# A Nanobody Against a CpXC Domain-Containing Protein

A strand-borne tyrosine, with leucine, isoleucine and phenylalanine side chains for company, marks this site on a CpXC domain-containing protein from Acidobacteriota. The binder is a nanobody (VHH), numbered sequentially along its chain rather than by an antibody scheme. All structures and binding outcomes here are computed predictions, untested by experiment.

Target sequence: MALDERDFFISRNDTRSDRLTCPRCKRVNEYQMRWVVRTRKDRIPPGADERDRALFAKLRDYMIRVDDSVTCKTCGKKFDIPSQHSLVFLQT

Starting binder: QVQLVESGGGLVQPGGRLRLSCAASGFTFPILLEQWYRQSPGTERELVAAIYPFLGITDYGDSVKGRFTISRDNAKTTVYLEMNSLKPEDTATYYCSAVDFDGRYWGRGTQVTVSS

Backbone model:
Amino acid sequence: MALDERDFFISRNDTRSDRLTCPRCKRVNEYQMRWVVRTRKDRIPPGADERDRALFAKLRDYMIRVDDSVTCKTCGKKFDIPSQHSLVFLQT
Amino acid sequence: QVQLVESGGGLVQPGGRLRLSCAASGFTFPILLEQWYRQSPGTERELVAAIYPFLGITDYGDSVKGRFTISRDNAKTTVYLEMNSLKPEDTATYYCSAVDFDGRYWGRGTQVTVSS
């Protein structure tokens, strides 16, 4: 049986500083954002079939931002963070 | 080969509803993120909704929050956009996008027109 994607990764919570442009006042500020960091395991888990092994070899670490909005530190406007910037592949 | 095919667009009156579908095929990696974008002529492409299949997280653009719902049928590898309380300003070409470990892929789009 194929393993689940969750079997290949270790997850941890992390807080990172993101620079975001306010859509109202156009000021760039830094905001502390919550992220989930997904790290591929060092070794493939037990129960892997041949398809799982081929997939596992190609996986990359990545992270996903959990917060979806911030309040501008300059003008006080609450604005959404575009989700296209919510997933980042990490160097391996 | 990787393919994303949108369907379900059409002409609808203001206040109406539509359900868009995006069928994914040919992916060998797990899909990490699926999104709906829209674009009207002369404007930049706008994010409408996003779903992270393995984390169960969804996200929406401000202009559609409370009216649109993104969902996914994992067995069919299909993502949906339920659009309610449609307004003329929702008129656009709607595009499906998916991200896997190789990169980002786009569908060719489906037209939604909201007009009296």
């Amino acid at each position: 049986m194929a393993l689940d994607e969750r079997d290949f990764f270790i997850s941890r919570n992390d807080t990172r500083s993101d620079r975001l442009t306010c859509p109202r006042c156009k000021r760039v500020n830094e905001y502390q954002m919550r992220w989930v960091v997904r790290t591929r395991k060092d070794r493939i888990p037990p129960g892997a079939d041949e398809r799982d092994r081929a997939l596992f070899a190609k996986l990359r670490d990545y992270m996903i931002r959990v917060d979806d909005s911030v309040t501008c530190k300059t003008c006080g406007k609450k604005f959404d963070i575009p989700s296209q910037h919510s997933l980042v592949f990490l160097q391996t | 080969q990787v393919q994303l095919v949108e369907s379900g667009g059409g002409l609808v009156q203001p206040g109406g509803r539509l359900r868009l579908s995006c069928a994914a095929s040919g992916f060998t990696f797990p899909i990490l993120l699926e999104q709906w974008y829209r674009q009207s002529p002369g404007t930049e492409r706008e994010l409408v909704a996003a779903i992270y299949p393995f984390l169960g997280i969804t996200d929406y653009g401000d202009s559609v929050k409370g009216r649109f719902t993104i969902s996914r049928d994992n067995a069919k590898t299909t993502v949906y956009l339920e659009m309610n309380s449609l307004k003329p300003e929702d008129t656009a070409t709607y595009y499906c996008s998916a991200v896997d470990f190789d990169g980002r892929y786009w569908g060719r789009g489906t037209q939604v027109t909201v007009s009296s």

In the starting model, binder Leu32 in CDR1 rests on that tyrosine, target Tyr62, and on Leu87 and Phe89. Binder Phe101 in CDR3 lies against target Phe9, Leu59, Arg60, Tyr62 and Phe89, while CDR2 covers target Ile64. Each mutant is made from, and compared with, the best design so far, called the baseline.

## 1. p.Phe29Thr

The replacement p.Phe29Thr seems to help predicted binding. In CDR1, binder Phe29 lies against Leu55 and Lys58 of a target helix, which the smaller threonine only grazes. Less contact does not itself explain a gain, but the ring may be too bulky for the loop to settle well. Thr29 is carried forward.

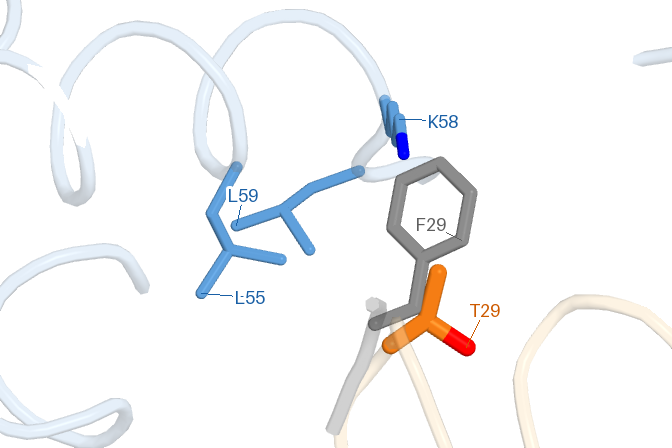
The replacement p.Phe29Thr, with the old side chain in gray, the new in orange, and target Leu55, Lys58 and Leu59 in blue. Here and below, any dashes link polar atoms that lie close in one sampled model; some don't hold up in repeat predictions, and the text doesn't count them.

## 2. p.Leu32Trp

For p.Leu32Trp, modelled binding shows a large loss relative to the baseline. Binder Leu32 sits among target Tyr62, Leu87 and Phe89, whereas the tryptophan mutant cannot be placed reliably. The indole is probably too large for this hydrophobic patch. Leu32 stays.

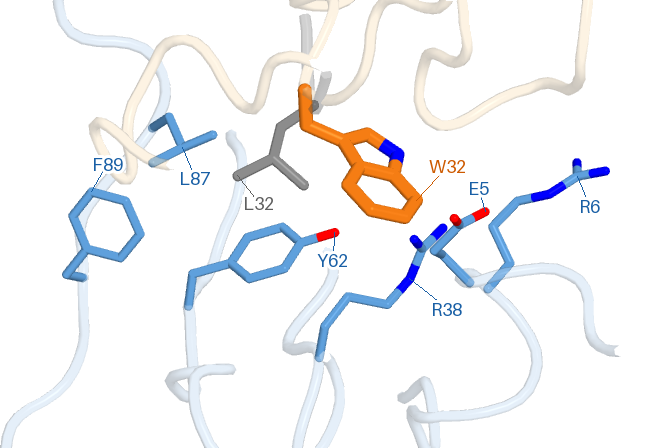
The replacement p.Leu32Trp near target Tyr62, Leu87 and Phe89.

## 3. p.Asp59Arg

Introducing p.Asp59Arg increases predicted affinity. In CDR2, binder Asp59 holds a negative charge close to target Asp68. Arginine forms a salt bridge with that residue and a hydrogen bond to the backbone of target Val66, while binder Tyr52 gains one to the backbone of target Ser83. Either relief of repulsion or the new bonds could account for the gain. Arg59 joins the baseline.

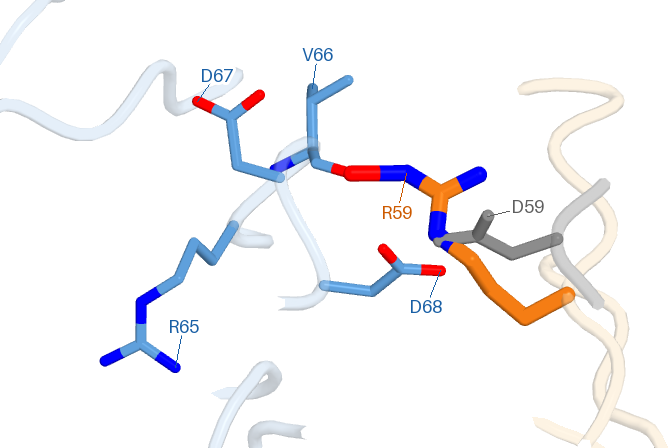
The replacement p.Asp59Arg beside target Val66 and Asp68.

## 4. p.Arg59Gly

Against the baseline, p.Arg59Gly is predicted to leave binding about the same. Glycine gives up the bonds to target Asp68 and Val66, and other contacts rearrange, with binder Phe54 and Leu55 reaching target Arg6 and Arg38, respectively. Removing the aspartate may therefore matter more than adding a salt bridge, although the new contacts could be compensating. Arg59 is retained.

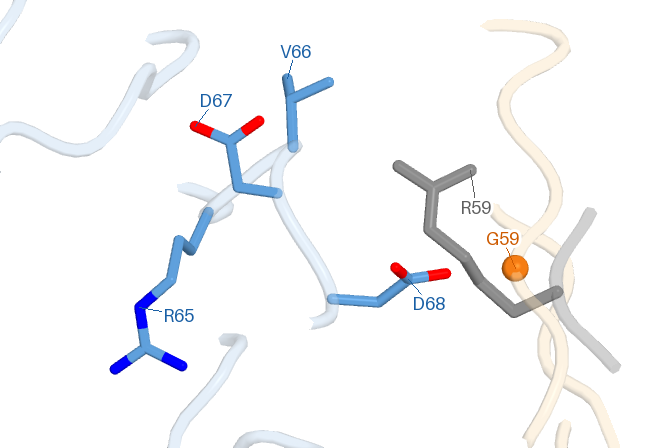
The replacement p.Arg59Gly beside target Val66 and Asp68.

## 5. p.Tyr52Arg

The replacement p.Tyr52Arg seems to hurt predicted binding severely. In CDR2, binder Tyr52 leans on target Ile64 and hydrogen-bonds to the backbone of target Ser83. Arginine keeps only the Ile64 contact, and binder Arg59 loses its bond to target Val66. A flexible, charged chain is probably a poor substitute for a ring on this nonpolar surface. Tyr52 stays.

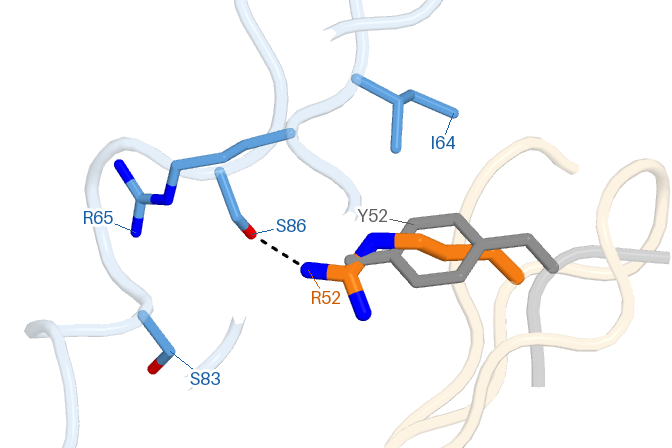
The replacement p.Tyr52Arg with target Ile64, Ser83 and Ser86.

## 6. p.Arg59Asp + p.Phe101Gln

When binding is computed for p.Arg59Asp + p.Phe101Gln, the result is a large loss. No dependable pose emerges. The first replacement returns an acid to the position facing target Asp68, and the second removes the CDR3 ring from target Phe9, Tyr62 and Phe89. Aspartate is already disfavored here, but the glutamine's share cannot be separated out. The baseline stands.

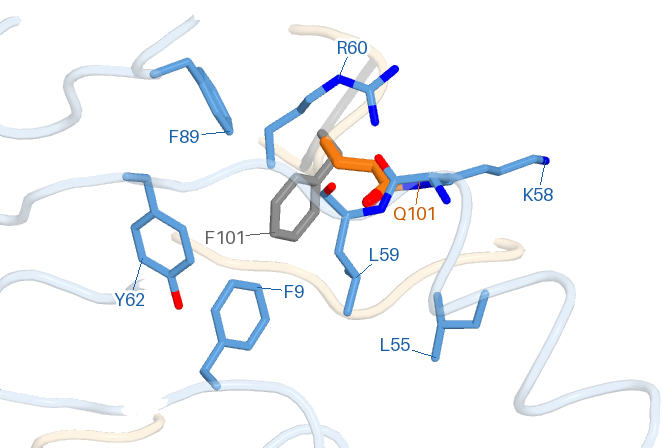
The replacement p.Phe101Gln among target Phe9, Arg60, Tyr62 and Phe89.

## 7. p.Thr29His + p.Phe54Val

Introducing p.Thr29His + p.Phe54Val sharply decreases predicted affinity. In the current baseline, binder Thr29 rests against target Leu55 and Lys58, and binder Phe54 in CDR2 against target Glu5. The mutant has no trustworthy placement to compare. Histidine may bring unwelcome bulk back to position 29, but either replacement could be responsible, and neither is kept.

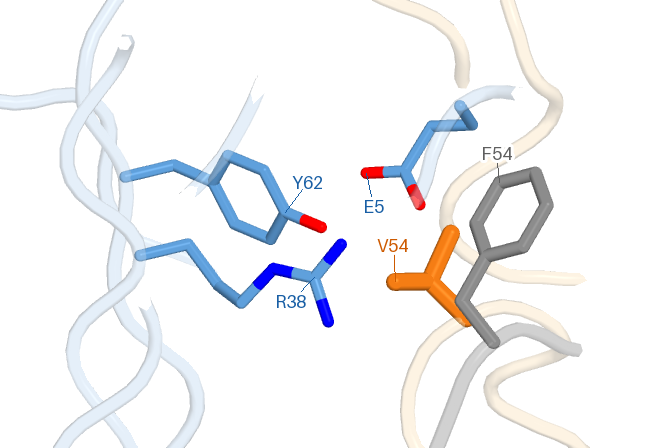
The replacement p.Phe54Val, laid onto the earlier design's pose, with target Glu5, Arg38 and Tyr62.

## 8. p.Thr29Phe

Against the baseline, p.Thr29Phe is predicted to make a much poorer binder. The restored ring touches target Leu55 and Lys58, as threonine does, but the nanobody shifts and its Tyr52 loses the hydrogen bond to target Ser83. Bulk against this helix thus appears to disturb other parts of the interface. Thr29 stays.

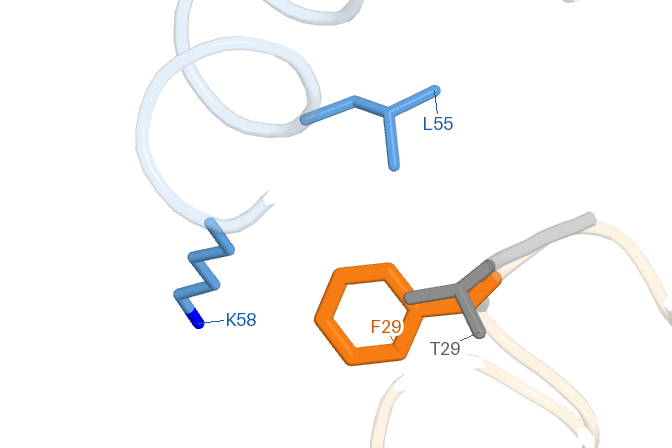
The replacement p.Thr29Phe beside target Leu55 and Lys58.

## 9. p.Tyr52Leu + p.Phe101Gly

The pair p.Tyr52Leu + p.Phe101Gly seems to harm predicted binding greatly, and leaves the bound arrangement uncertain. The binder loses the ring lying on target Ile64 and the whole side chain reaching target Leu59, Arg60 and Phe89. Lost packing and a looser CDR3 are plausible causes, though their shares are unknown. Both replacements are dropped.

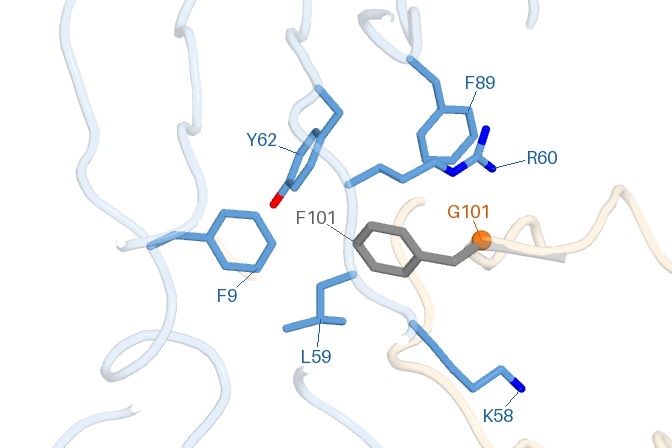
The replacement p.Phe101Gly, laid onto the earlier design's pose, with target Leu59, Arg60 and Phe89.

## 10. p.Tyr52Phe + p.Phe101Gln

For p.Tyr52Phe + p.Phe101Gln, modelled binding shows a large gain over the baseline. Binder Phe52 stays on target Ile64 without the hydrogen bond to Ser83. Binder Gln101 keeps the main-chain bond to target Arg60 and the packing against Arg60 and Phe89, while its amide adds hydrogen bonds to the backbone of target Lys58 and Arg60.

Exposed backbone is a natural partner for an amide, but neither replacement is tested alone. Gln101 also occurs in mutant 6, so the accompanying residues evidently matter. Both replacements enter the baseline.

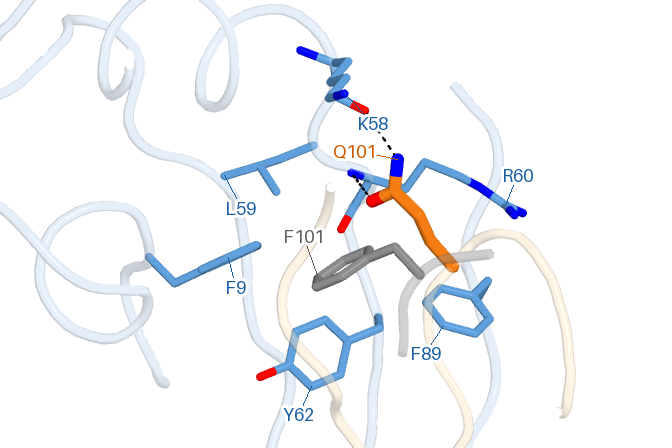
The replacement p.Phe101Gln with target Lys58, Arg60 and Phe89.

## 11. p.Leu55Phe + p.Gln101Asp

Introducing p.Leu55Phe + p.Gln101Asp greatly lowers predicted affinity, and no reliable complex results. In the baseline, binder Leu55 in CDR2 fits against target Val36, Arg38 and Ile64, where a ring may be crowded. At position 101, aspartate's shorter side chain cannot donate glutamine's hydrogen bonds to the target backbone. Either could explain the loss, and neither is adopted.

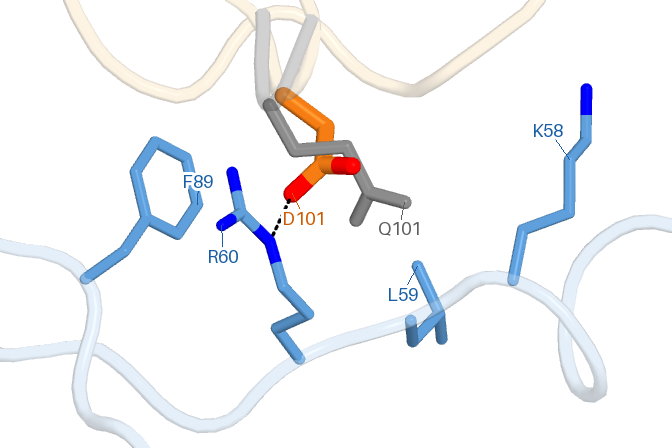
The replacement p.Gln101Asp with target Lys58, Arg60 and Phe89.

## 12. p.Pro30His + p.Phe54Ser

Against the baseline, p.Pro30His + p.Phe54Ser is predicted to make a better binder. In CDR1, His30 keeps proline's contacts with target Glu5 and Leu55 and extends to Phe8 and Leu59. Binder Ser54 exchanges packing against target Glu5 for a hydrogen bond to target Tyr62 and another, from its own backbone, to target Arg38. Broader packing and better polar pairing may both contribute. The pair is carried forward.

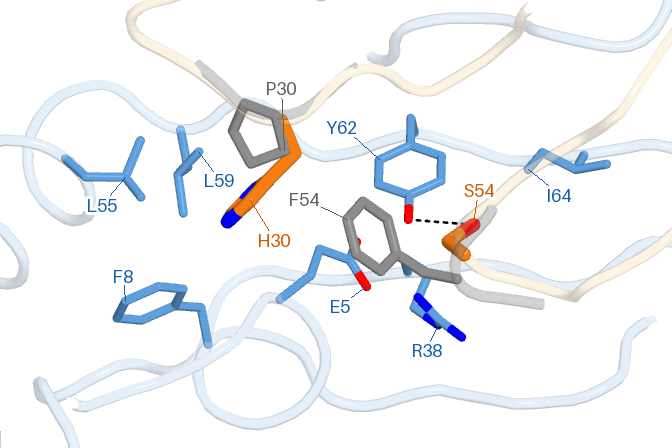
The replacements p.Pro30His + p.Phe54Ser with target Glu5, Phe8, Arg38, Leu55, Leu59 and Tyr62.

## 13. p.Leu32Ile

The replacement p.Leu32Ile seems to hurt predicted binding badly. Both isomers touch target Tyr62, Leu87 and Phe89, so the direct contacts do not explain the loss. Branching nearer the backbone may displace neighbors, since binder His30 loses target Leu59 and binder Phe52 loses target Ser83. Leu32 stays.

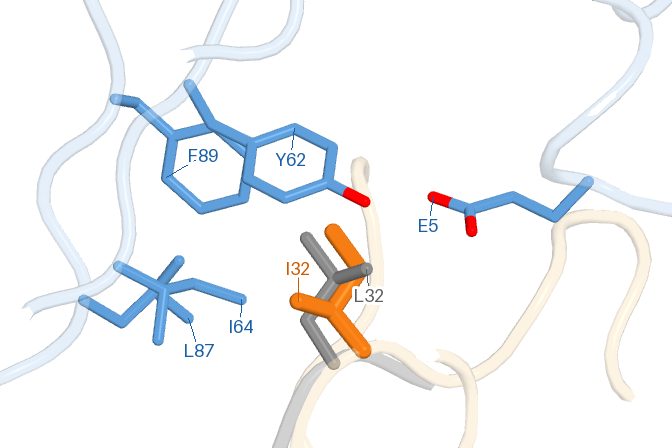
The replacement p.Leu32Ile among target Tyr62, Leu87 and Phe89.

## 14. p.Thr29Lys + p.Leu32Gly

Computed binding for p.Thr29Lys + p.Leu32Gly falls far below the baseline. Binder Lys29 only brushes target Leu55 and Lys58, and Gly32 scarcely reaches the patch that leucine fills. An uncovered hydrophobic surface is a likely cost, and a positive charge near target Lys58 may be another. Neither replacement is kept.

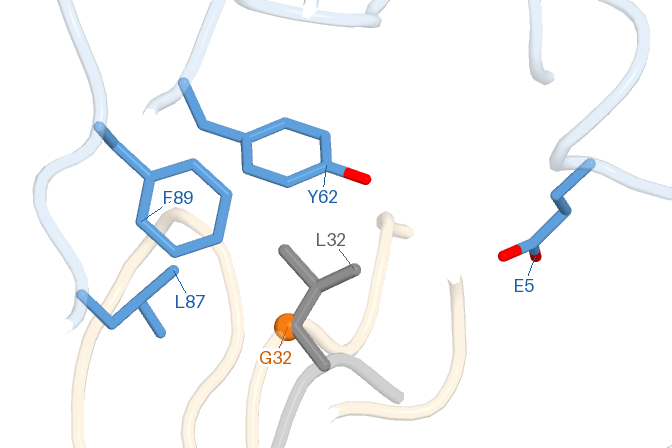
The replacement p.Leu32Gly near target Tyr62, Leu87 and Phe89.

## 15. p.Leu32Ile + p.Ser54Gly

Introducing p.Leu32Ile + p.Ser54Gly decreases predicted affinity. Binder Ile32 retains leucine's partners, while Gly54 loses the hydrogen bonds to target Arg38 and Tyr62. Yet the loss is milder than with p.Leu32Ile alone, so it cannot simply be blamed on those bonds. Glycine may give the binder freedom to accommodate isoleucine. The baseline is unchanged.

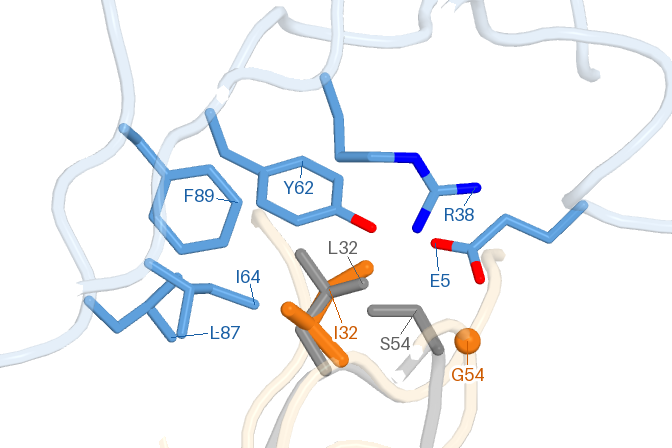
The replacements p.Leu32Ile + p.Ser54Gly with target Arg38, Tyr62, Leu87 and Phe89.

## 16. p.Ser54Leu

Against the baseline, p.Ser54Leu is predicted to make a poorer binder. Like the original phenylalanine, leucine lies against target Glu5 without serine's hydrogen bonds to target Arg38 and Tyr62. This polar corner appears to suit a small residue better than a bulky hydrophobic one. Ser54 stays.

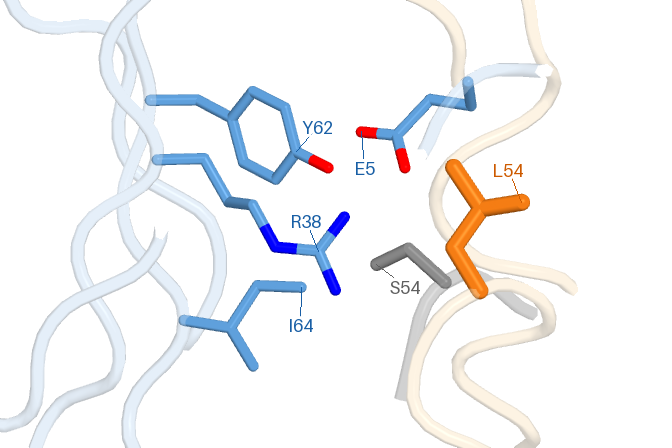
The replacement p.Ser54Leu beside target Glu5, Arg38 and Tyr62.

## 17. p.Thr29Leu

The replacement p.Thr29Leu seems to weaken predicted binding greatly. Leucine keeps contact with target Leu55 but not Lys58. Binder His30 also loses target Leu59, and binder Ser54 its bond to target Tyr62. As with phenylalanine, a larger side chain here appears to unsettle the wider interface. Thr29 is retained.

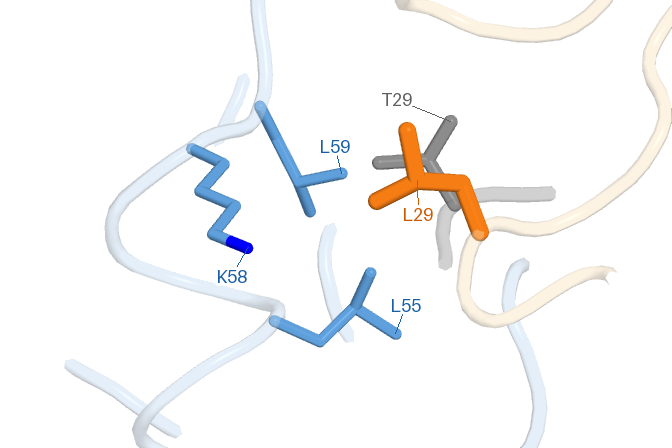
The replacement p.Thr29Leu beside target Leu55, Lys58 and Leu59.

## 18. p.Thr28Arg + p.Arg59Leu

For p.Thr28Arg + p.Arg59Leu, modelled binding shows a large loss, with no credible pose. Binder Thr28 in CDR1 hydrogen-bonds to target Lys58, which arginine might repel, and leucine at position 59 cannot pair with target Asp68. Since glycine is tolerated there, the missing salt bridge alone is an unlikely explanation, but the two effects remain entangled. Neither replacement is adopted.

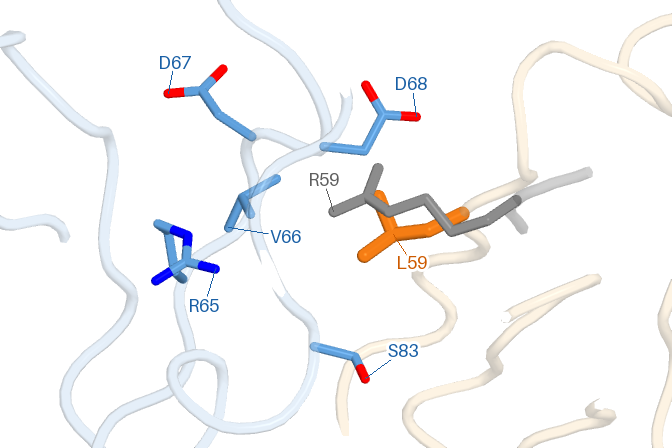
The replacement p.Arg59Leu with target Arg65, Val66 and Asp68.

## The resulting design and what the target favors

The best design is mutant 12, which has a confidently modelled interface and is predicted to bind far better than the starting nanobody. It carries p.Phe29Thr + p.Pro30His + p.Tyr52Phe + p.Phe54Ser + p.Asp59Arg + p.Phe101Gln.

Final binder: QVQLVESGGGLVQPGGRLRLSCAASGFTTHILLEQWYRQSPGTERELVAAIFPSLGITRYGDSVKGRFTISRDNAKTTVYLEMNSLKPEDTATYYCSAVDQDGRYWGRGTQVTVSS

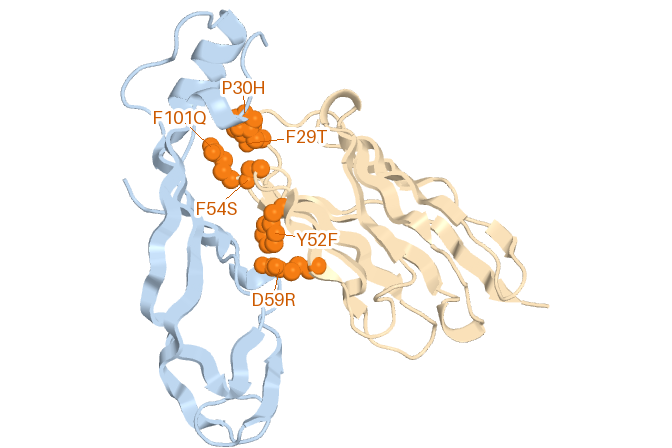
The whole final complex, with the target in pale blue, the binder in pale orange, and side chains that differ from the start as orange spheres.

The predictions favor a closely fitted hydrophobic center, with leucine at binder position 32 against target Tyr62, Leu87 and Phe89, and an aromatic ring at position 52 over target Ile64. Beside target Leu55 and Lys58, they favor a compact threonine at binder position 29. Opposite target Asp68, arginine and glycine serve about equally at position 59.

Around that center, they favor polar side chains: binder Gln101 to meet the target backbone at Lys58 and Arg60, a small Ser54 by target Arg38 and Tyr62, and His30 to reach target Phe8 and Leu59. The support is joint for Phe52 with Gln101, and for His30 with Ser54, of which only the serine has separate backing.

The predictions argue against bulk at binder position 29, a larger, smaller or differently branched residue at 32, arginine at 52, a large hydrophobic group at 54, and aspartate at 59.